Client: The target is a DJ-1/PfpI family protein from Neorhizobium: MVNPDKLRLDPKALALVRGYVAAGKPVASICHGPRLLVEADVLPGRRATAWYSIRTDLKNVGATIVDEEVVLDGNIITSRMPSDLPAFNRAIVAALRTERKGTTSRRVLQKEVA

My starting design is an antibody Fv: VH: EVQLVESGGGLVQPGGSLRLSCAASGFTFSYNYMSWVRQAPGKGLEWVSVIFSNGNTKYADSVKGRFTISRHNSKNTLYLQMNSLRAEDTAVYYCARGYSLFDVWGQGTTVTVSS VL: DIVMTQSPSFLSASVGDRVTITCRASQGGSYYTLAWYQQKPGKAPKLLIYAADYLQSGVPSRFSGSGSGTEFTLTISSLQPEDFATYYCQQRDKSLRLTFGQGTKLEIK

This is the structural model for those sequences.
Amino acid sequence: MVNPDKLRLDPKALALVRGYVAAGKPVASICHGPRLLVEADVLPGRRATAWYSIRTDLKNVGATIVDEEVVLDGNIITSRMPSDLPAFNRAIVAALRTERKGTTSRRVLQKEVA
Amino acid sequence: EVQLVESGGGLVQPGGSLRLSCAASGFTFSYNYMSWVRQAPGKGLEWVSVIFSNGNTKYADSVKGRFTISRHNSKNTLYLQMNSLRAEDTAVYYCARGYSLFDVWGQGTTVTVSS
Amino acid sequence: DIVMTQSPSFLSASVGDRVTITCRASQGGSYYTLAWYQQKPGKAPKLLIYAADYLQSGVPSRFSGSGSGTEFTLTISSLQPEDFATYYCQQRDKSLRLTFGQGTKLEIK
Repeated sequence: MVNPDKLRLDPKALALVRGYVAAGKPVASICHGPRLLVEADVLPGRRATAWYSIRTDLKNVGATIVDEEVVLDGNIITSRMPSDLPAFNRAIVAALRTERKGTTSRRVLQKEVA
Repeated sequence: EVQLVESGGGLVQPGGSLRLSCAASGFTFSYNYMSWVRQAPGKGLEWVSVIFSNGNTKYADSVKGRFTISRHNSKNTLYLQMNSLRAEDTAVYYCARGYSLFDVWGQGTTVTVSS
Repeated sequence: DIVMTQSPSFLSASVGDRVTITCRASQGGSYYTLAWYQQKPGKAPKLLIYAADYLQSGVPSRFSGSGSGTEFTLTISSLQPEDFATYYCQQRDKSLRLTFGQGTKLEIK
């Protein structure tokens, strides 16, 4: 796991995530994708989940780790693994449908490392 | 377009109280962490407090028990209630969006605690 | 608690110089939220670098950050007149509290 620290995240992706969270737009991430949320510093004080191998990284930046197939905390949606995709996708669709007073974009940021 | 405007600063005697406000615009306030950061005259930056999007709070040890951060989401307003003020609380108080990454700052409001 | 110590506290340099400012944390660890700020007199601070080495949008490419663990650096590759300011590093500790370095005042010769 120390060697994955060489995986520098795209600065444009980090800026986009930070912008989406700040604007209240839905941000969804699954498996190793929540690493992007760690780097964007949008997880302090939030409930979240991820692939088991990166959960300590989330905890270290102040997230409360939840071992569930989908975790919603405001506009942030996280899941653990590919078998969680049905629940993950339902949460995304629900988030898009509740965007309705013109405050939520139809776009949802998704990050997934299969 | 994204803007933070602080108000409520002024001169107060030691032991007194003061309430700061910060009006936010140009972003969805309720989804964002909000912080107060202060700077004493001629000194560096000091983080004071954060309120998370879920309403949970954290304080610097120097203000814990005396200051209360709060927010009113429908008014897009952040507050800092300061009680039992001391001379060392004299500073410019900045409202900032975020917690570990302060990407938007207000221009600050000055609090002077003096006899 | 964590103490963030910057060196130097004061720096005088010429336009075109390469400038390096160091920030050391009293406690080790991997913190993705190490940030650098620029503050000009009478102004609020401005975010330059986040996550130790990512450049904030709109910040000139002459600014860069590096480091990990307990030691971090901010580099200005070719100093410009508008870079005259005070620079602060900032990190979050394990108790979720934030600490700024004491600042580095950069003056242009």

How does it sit?

Consultant: The model cannot place it on the target with confidence. All structures and binding effects here come from a computer model's assessment of the interface, not from measurement. H: and L: mark the antibody's heavy and light chains, each numbered sequentially, and unprefixed residues belong to the target.

Client: What does H:p.Thr28Ala do in CDR-H1?

Consultant: The modelled interface improves, and this candidate becomes the incumbent, the design that further changes build on. There is now a defined pose, in which H:Ala28 makes a backbone-to-backbone hydrogen bond with Ala22 and rests against Ala23. The smaller, unbranched side chain probably lets the loop approach this helix.

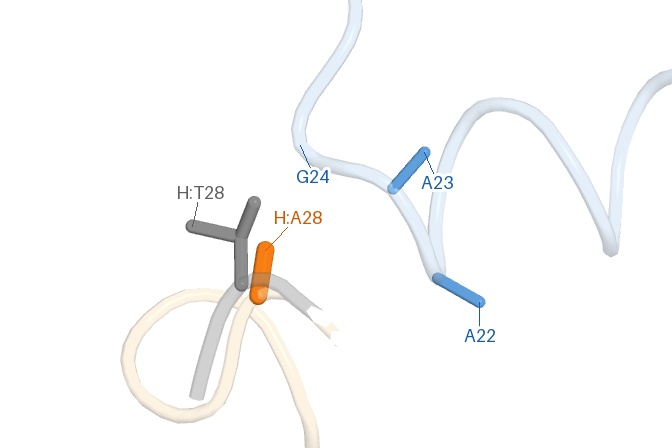
H:p.Thr28Ala is shown beside Ala22, Ala23 and Gly24, with the old side chain gray, the new one orange and target residues blue. In every panel, a dashed line is a polar contact in that particular model; the text counts only contacts that most of the models share.

Client: And H:p.Tyr99Phe + H:p.Ser100Arg in CDR-H3?

Consultant: Computed binding goes down sharply. In the incumbent, H:Tyr99 lies against Pro44 and H:Ser100 hydrogen-bonds to Asp41, whereas the candidate has no reliable pose. Arginine may be too bulky despite its complementary charge, or the tyrosine hydroxyl may matter.

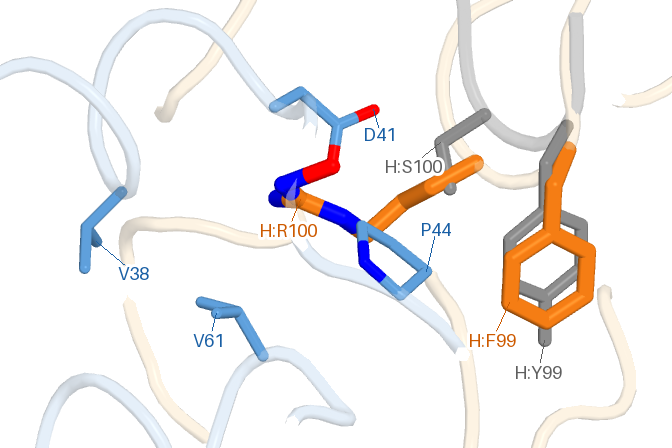
H:p.Tyr99Phe + H:p.Ser100Arg is shown with Asp41 and Pro44.

Client: What about H:p.Ala28Thr + L:p.Tyr32Phe?

Consultant: It scores far below the incumbent. H:Ala28 holds Ala22 and Ala23 beforehand, while L:Tyr32 in CDR-L1 touches Val38, Glu39 and Val61; afterwards the placement is uncertain. Restoring the starting threonine could account for that, so the phenylalanine cannot be judged separately.

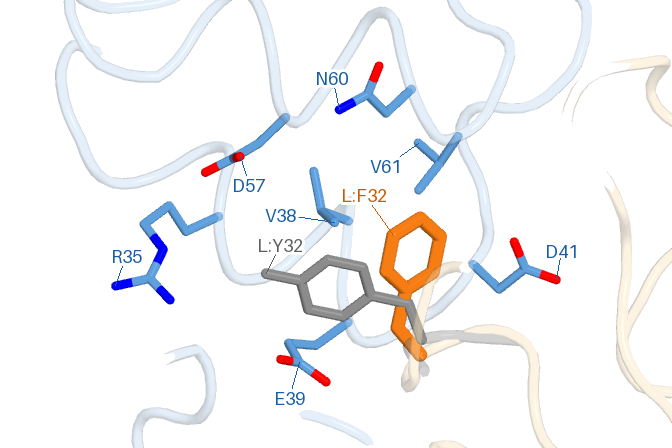
L:p.Tyr32Phe is overlaid on the earlier pose near Val38, Glu39 and Val61.

Client: How does H:p.Phe52Ala fare in CDR-H2?

Consultant: The predicted effect is strongly negative. The ring covers Pro44 and Gly45, and without it no convincing pose emerges. A proline-glycine stretch offers an exposed surface for an aromatic ring, which a methyl group presumably cannot cover.

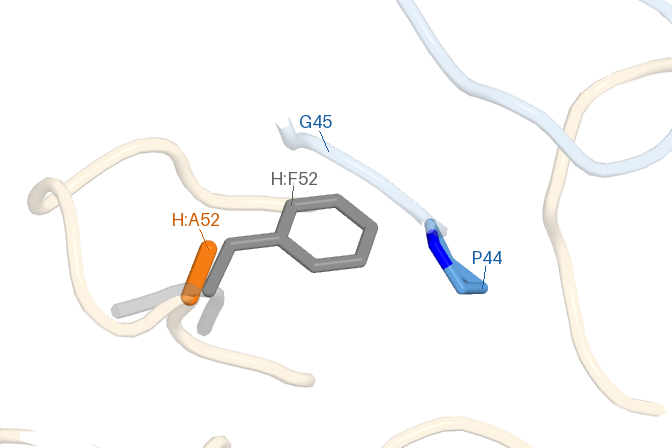
H:p.Phe52Ala appears beside Pro44 and Gly45.

Client: What happens with L:p.Thr33Lys + L:p.Gln56Glu?

Consultant: Computed binding goes up, and both changes are kept. Neither original residue has a steady target contact. Now L:Lys33 in CDR-L1 forms a salt bridge with Glu39, and L:Glu56 in CDR-L2 forms another with Arg18. Together these charge pairs seem to outweigh the lost packing of L:Tyr31 on Lys6 and of L:Tyr32 on Val38 and Glu39, though their separate shares are unknown.

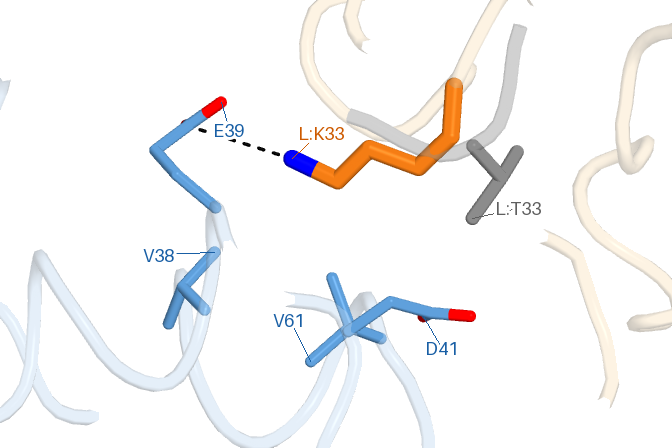
L:p.Thr33Lys is drawn with Val38, Glu39, Asp41 and Val61.

Client: And the framework change L:p.Tyr50Glu?

Consultant: The modelled interface deteriorates. Tyrosine packing against Arg18 gives way to a salt bridge, but the pose shifts. H:Asp103 loses its own bridge to Arg18, H:Ala28 its bond to Ala22, and H:Leu101 its contact with Asp41. New packing elsewhere on Asp41, Glu39 and Lys12 apparently cannot compensate. The added acid may compete for an arginine that already has partners.

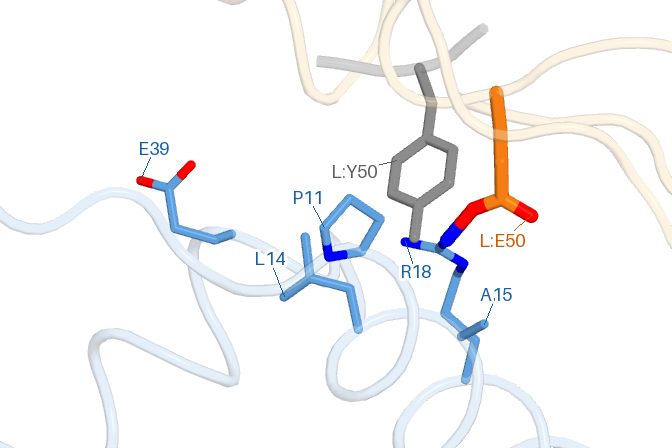
L:p.Tyr50Glu is shown near Leu14, Ala15 and Arg18.

Client: What of H:p.Tyr99His + L:p.Ala51Gln?

Consultant: This candidate scores below the incumbent. Histidine only grazes Pro44, where tyrosine packs against it. In CDR-L2, glutamine turns alanine's marginal contact with Glu39 into packing and a hydrogen bond to its backbone, and L:Arg92 gains contact with Val61. However, the L:Lys33 bridge to Glu39 disappears. Either loss could be responsible.

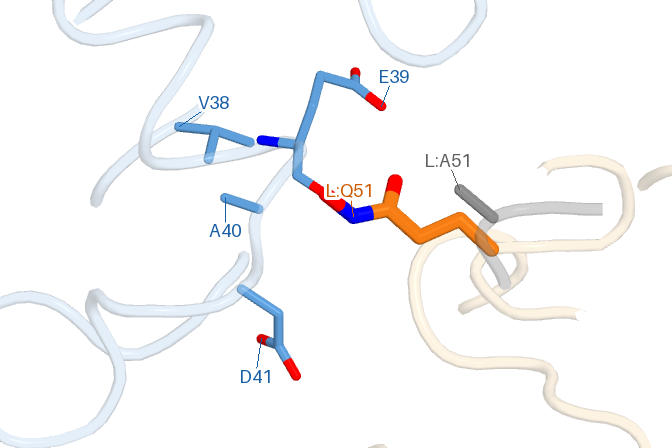
L:p.Ala51Gln appears with Val38, Glu39, Ala40 and Asp41.

Client: How about L:p.Arg92Lys in CDR-L3?

Consultant: Computed binding goes down a long way. Both residues form a salt bridge with Asp41, so the contacts do not explain it. Arginine's broad, flat guanidinium group may offer a geometry that lysine cannot match.

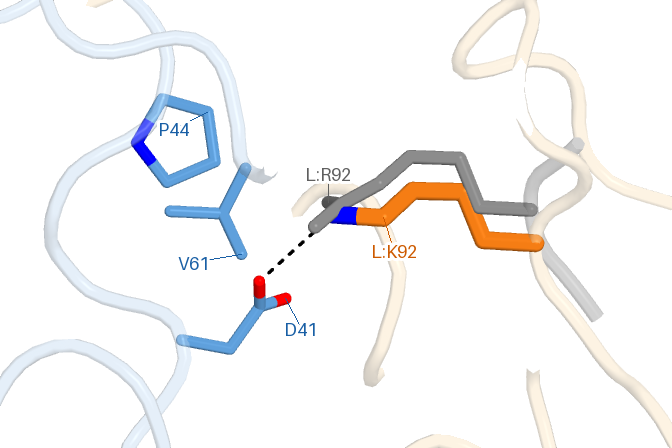
L:p.Arg92Lys is drawn beside Asp41, Pro44 and Val61.

Client: What does H:p.Arg97Tyr do in CDR-H3?

Consultant: Its predicted effect is negative. Tyrosine settles against Ala22, which arginine hardly reaches, and H:Asn32 gains a hydrogen bond to the Val21 backbone. Those gains leave the decline unexplained; perhaps the arginine supports the antibody's own loop.

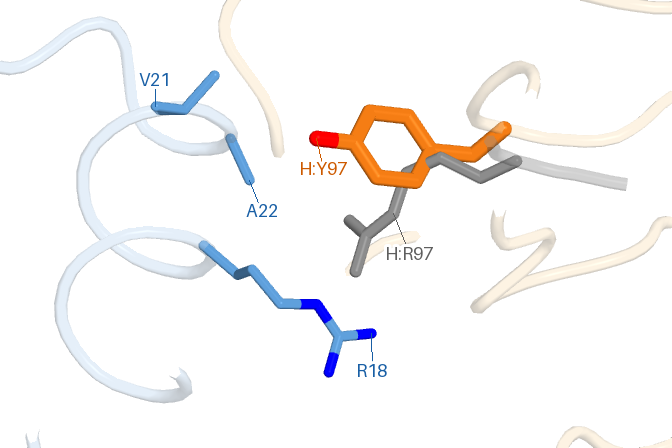
H:p.Arg97Tyr is shown with Arg18, Val21 and Ala22.

Client: And H:p.Asp103Trp, in the same loop?

Consultant: The modelled interface deteriorates badly. Aspartate forms a salt bridge with Arg18, while the tryptophan candidate cannot be placed reliably. Lost charge pairing, added bulk or both are plausible causes.

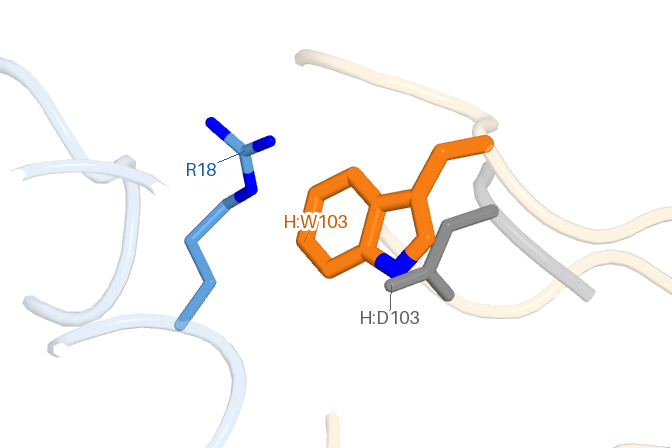
H:p.Asp103Trp appears next to Arg18.

Client: Where does L:p.Ala51Trp land?

Consultant: It scores far below the incumbent. Alanine just brushes Glu39, whereas tryptophan reaches Leu14, Arg18 and Ala40. Meanwhile H:Ala28 loses its backbone bond to Ala22 and H:Leu101 comes off Asp41. The large ring may gain local packing at the expense of the heavy chain's fit.

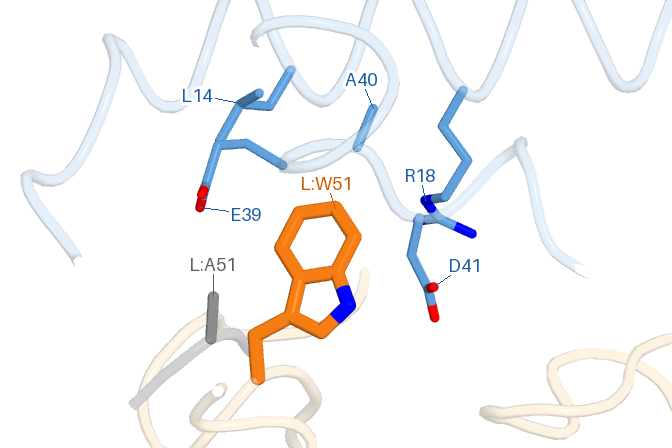
L:p.Ala51Trp is drawn among Leu14, Arg18, Glu39 and Ala40.

Client: What about H:p.Tyr99Asp?

Consultant: The predicted effect is large and negative. The ring that lies on Pro44 is gone, and so is any dependable pose. Aspartate offers little nonpolar surface and may be repelled by nearby Asp41. This single change supports keeping tyrosine more directly than the earlier paired changes do.

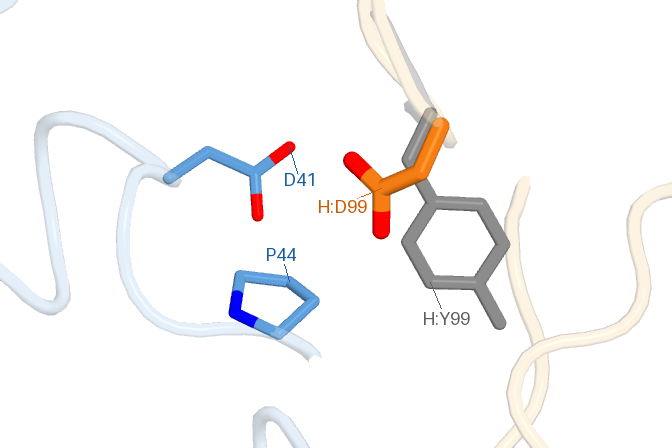
H:p.Tyr99Asp is shown with Asp41 and Pro44.

Client: How does H:p.Ser100Gly + H:p.Phe102Met compare?

Consultant: It scores above the incumbent and replaces it. Glycine keeps the backbone hydrogen bond to Asp41 but gives up serine's side-chain bond, and neither H:Phe102 nor H:Met102 steadily touches the target. The contacts offer no reason for the gain. CDR-H3 may adopt its shape more easily, through either change or both.

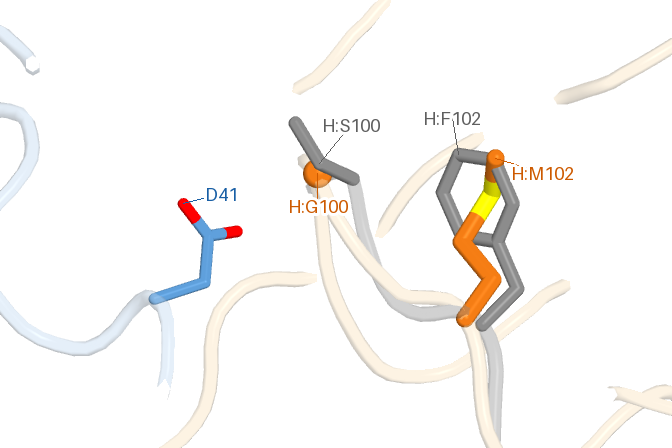
H:p.Ser100Gly + H:p.Phe102Met appears with Asp41.

Client: And H:p.Ser53Pro in CDR-H2?

Consultant: The modelled interface improves, so the proline carries forward. Like serine, it only skims Arg46. Elsewhere, H:Phe52 picks up packing on Gly45 and L:Ala51 on Glu39, while H:Tyr33 loses a hydrogen bond to Arg46. Proline restricts the backbone and may hold the loop in a useful shape.

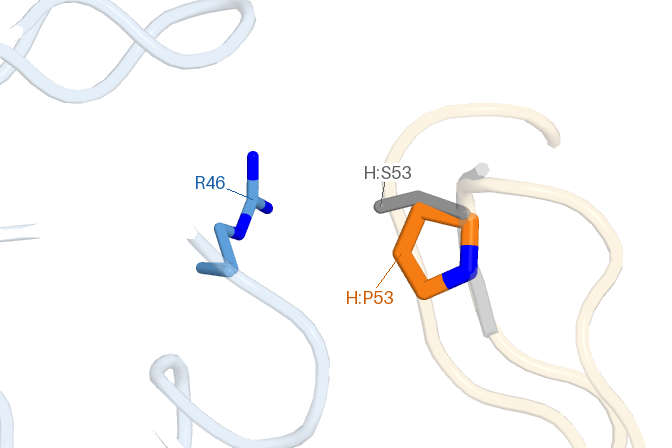
H:p.Ser53Pro is drawn beside Arg46.

Client: What does L:p.Asp53Glu do in CDR-L2?

Consultant: Computed binding is essentially unchanged, and the incumbent keeps aspartate. Both acids form a salt bridge with Arg8, although the backbone hydrogen bond to that residue disappears with glutamate. Charge seems to matter more here than side-chain length.

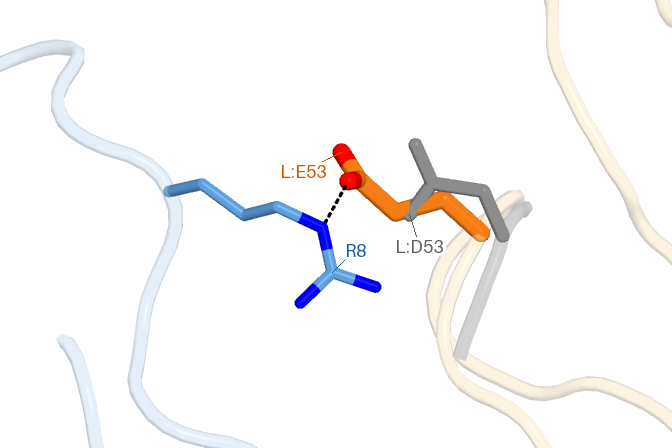
L:p.Asp53Glu is shown next to Arg8.

Client: And L:p.Ser30Lys + L:p.Arg92Leu?

Consultant: Computed binding goes down. In CDR-L1, lysine loses serine's faint contacts with Asp57 and Asn60. Leucine gives up the Asp41 salt bridge and merely brushes Asp41 and Pro44, although H:Leu101 gains a backbone hydrogen bond to Asp41. The missing bridge is a likely cause, but this pair does not isolate it.

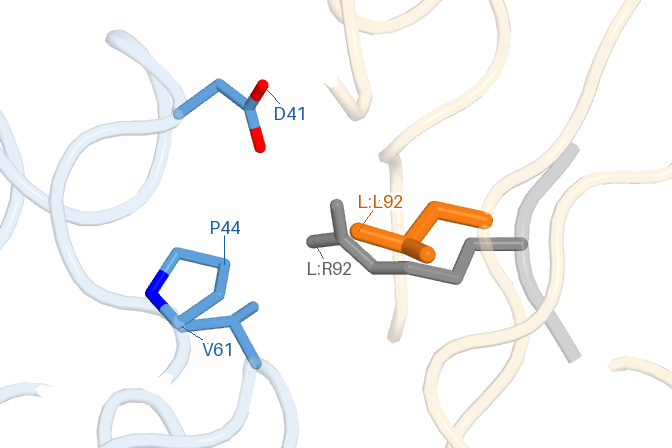
L:p.Arg92Leu appears with Asp41, Pro44 and Val61.

Client: Which design comes out best overall?

Consultant: The one carrying H:p.Thr28Ala + H:p.Ser53Pro + H:p.Ser100Gly + H:p.Phe102Met + L:p.Thr33Lys + L:p.Gln56Glu. It scores far above the start and has a confidently predicted interface. Its sequence is: VH: EVQLVESGGGLVQPGGSLRLSCAASGFAFSYNYMSWVRQAPGKGLEWVSVIFPNGNTKYADSVKGRFTISRHNSKNTLYLQMNSLRAEDTAVYYCARGYGLMDVWGQGTTVTVSS VL: DIVMTQSPSFLSASVGDRVTITCRASQGGSYYKLAWYQQKPGKAPKLLIYAADYLESGVPSRFSGSGSGTEFTLTISSLQPEDFATYYCQQRDKSLRLTFGQGTKLEIK

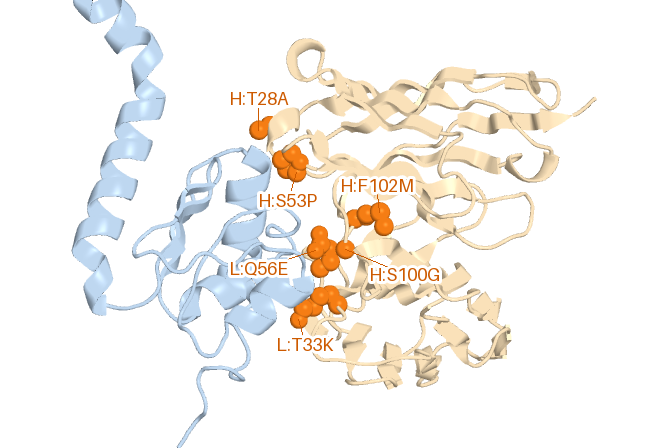
The whole final complex is shown with the target pale blue, the binder pale orange and the side chains that differ from the start as orange spheres.

Client: So what does this target want from a binder?

Consultant: The predictions favor matched charges: H:Asp103 and L:Glu56 at Arg18, L:Lys33 at Glu39, L:Asp53 or a glutamate at Arg8, and L:Arg92, specifically arginine, at Asp41. They also favor aromatic cover, with H:Tyr33, H:Phe52 and H:Tyr99 around Pro44 and L:Tyr50 against Arg18. L:Tyr54 adds packing around Pro11 and Leu14, though no candidate tests it.

Small residues appear to suit the close approaches at H:Ala28 and L:Ala51, while H:Pro53 and the H:Gly100 and H:Met102 pair may help through loop shape. The predictions argue against stripping rings from Pro44, trading the tyrosine at Arg18 for another acid, or adding bulk that wins a local contact while displacing others.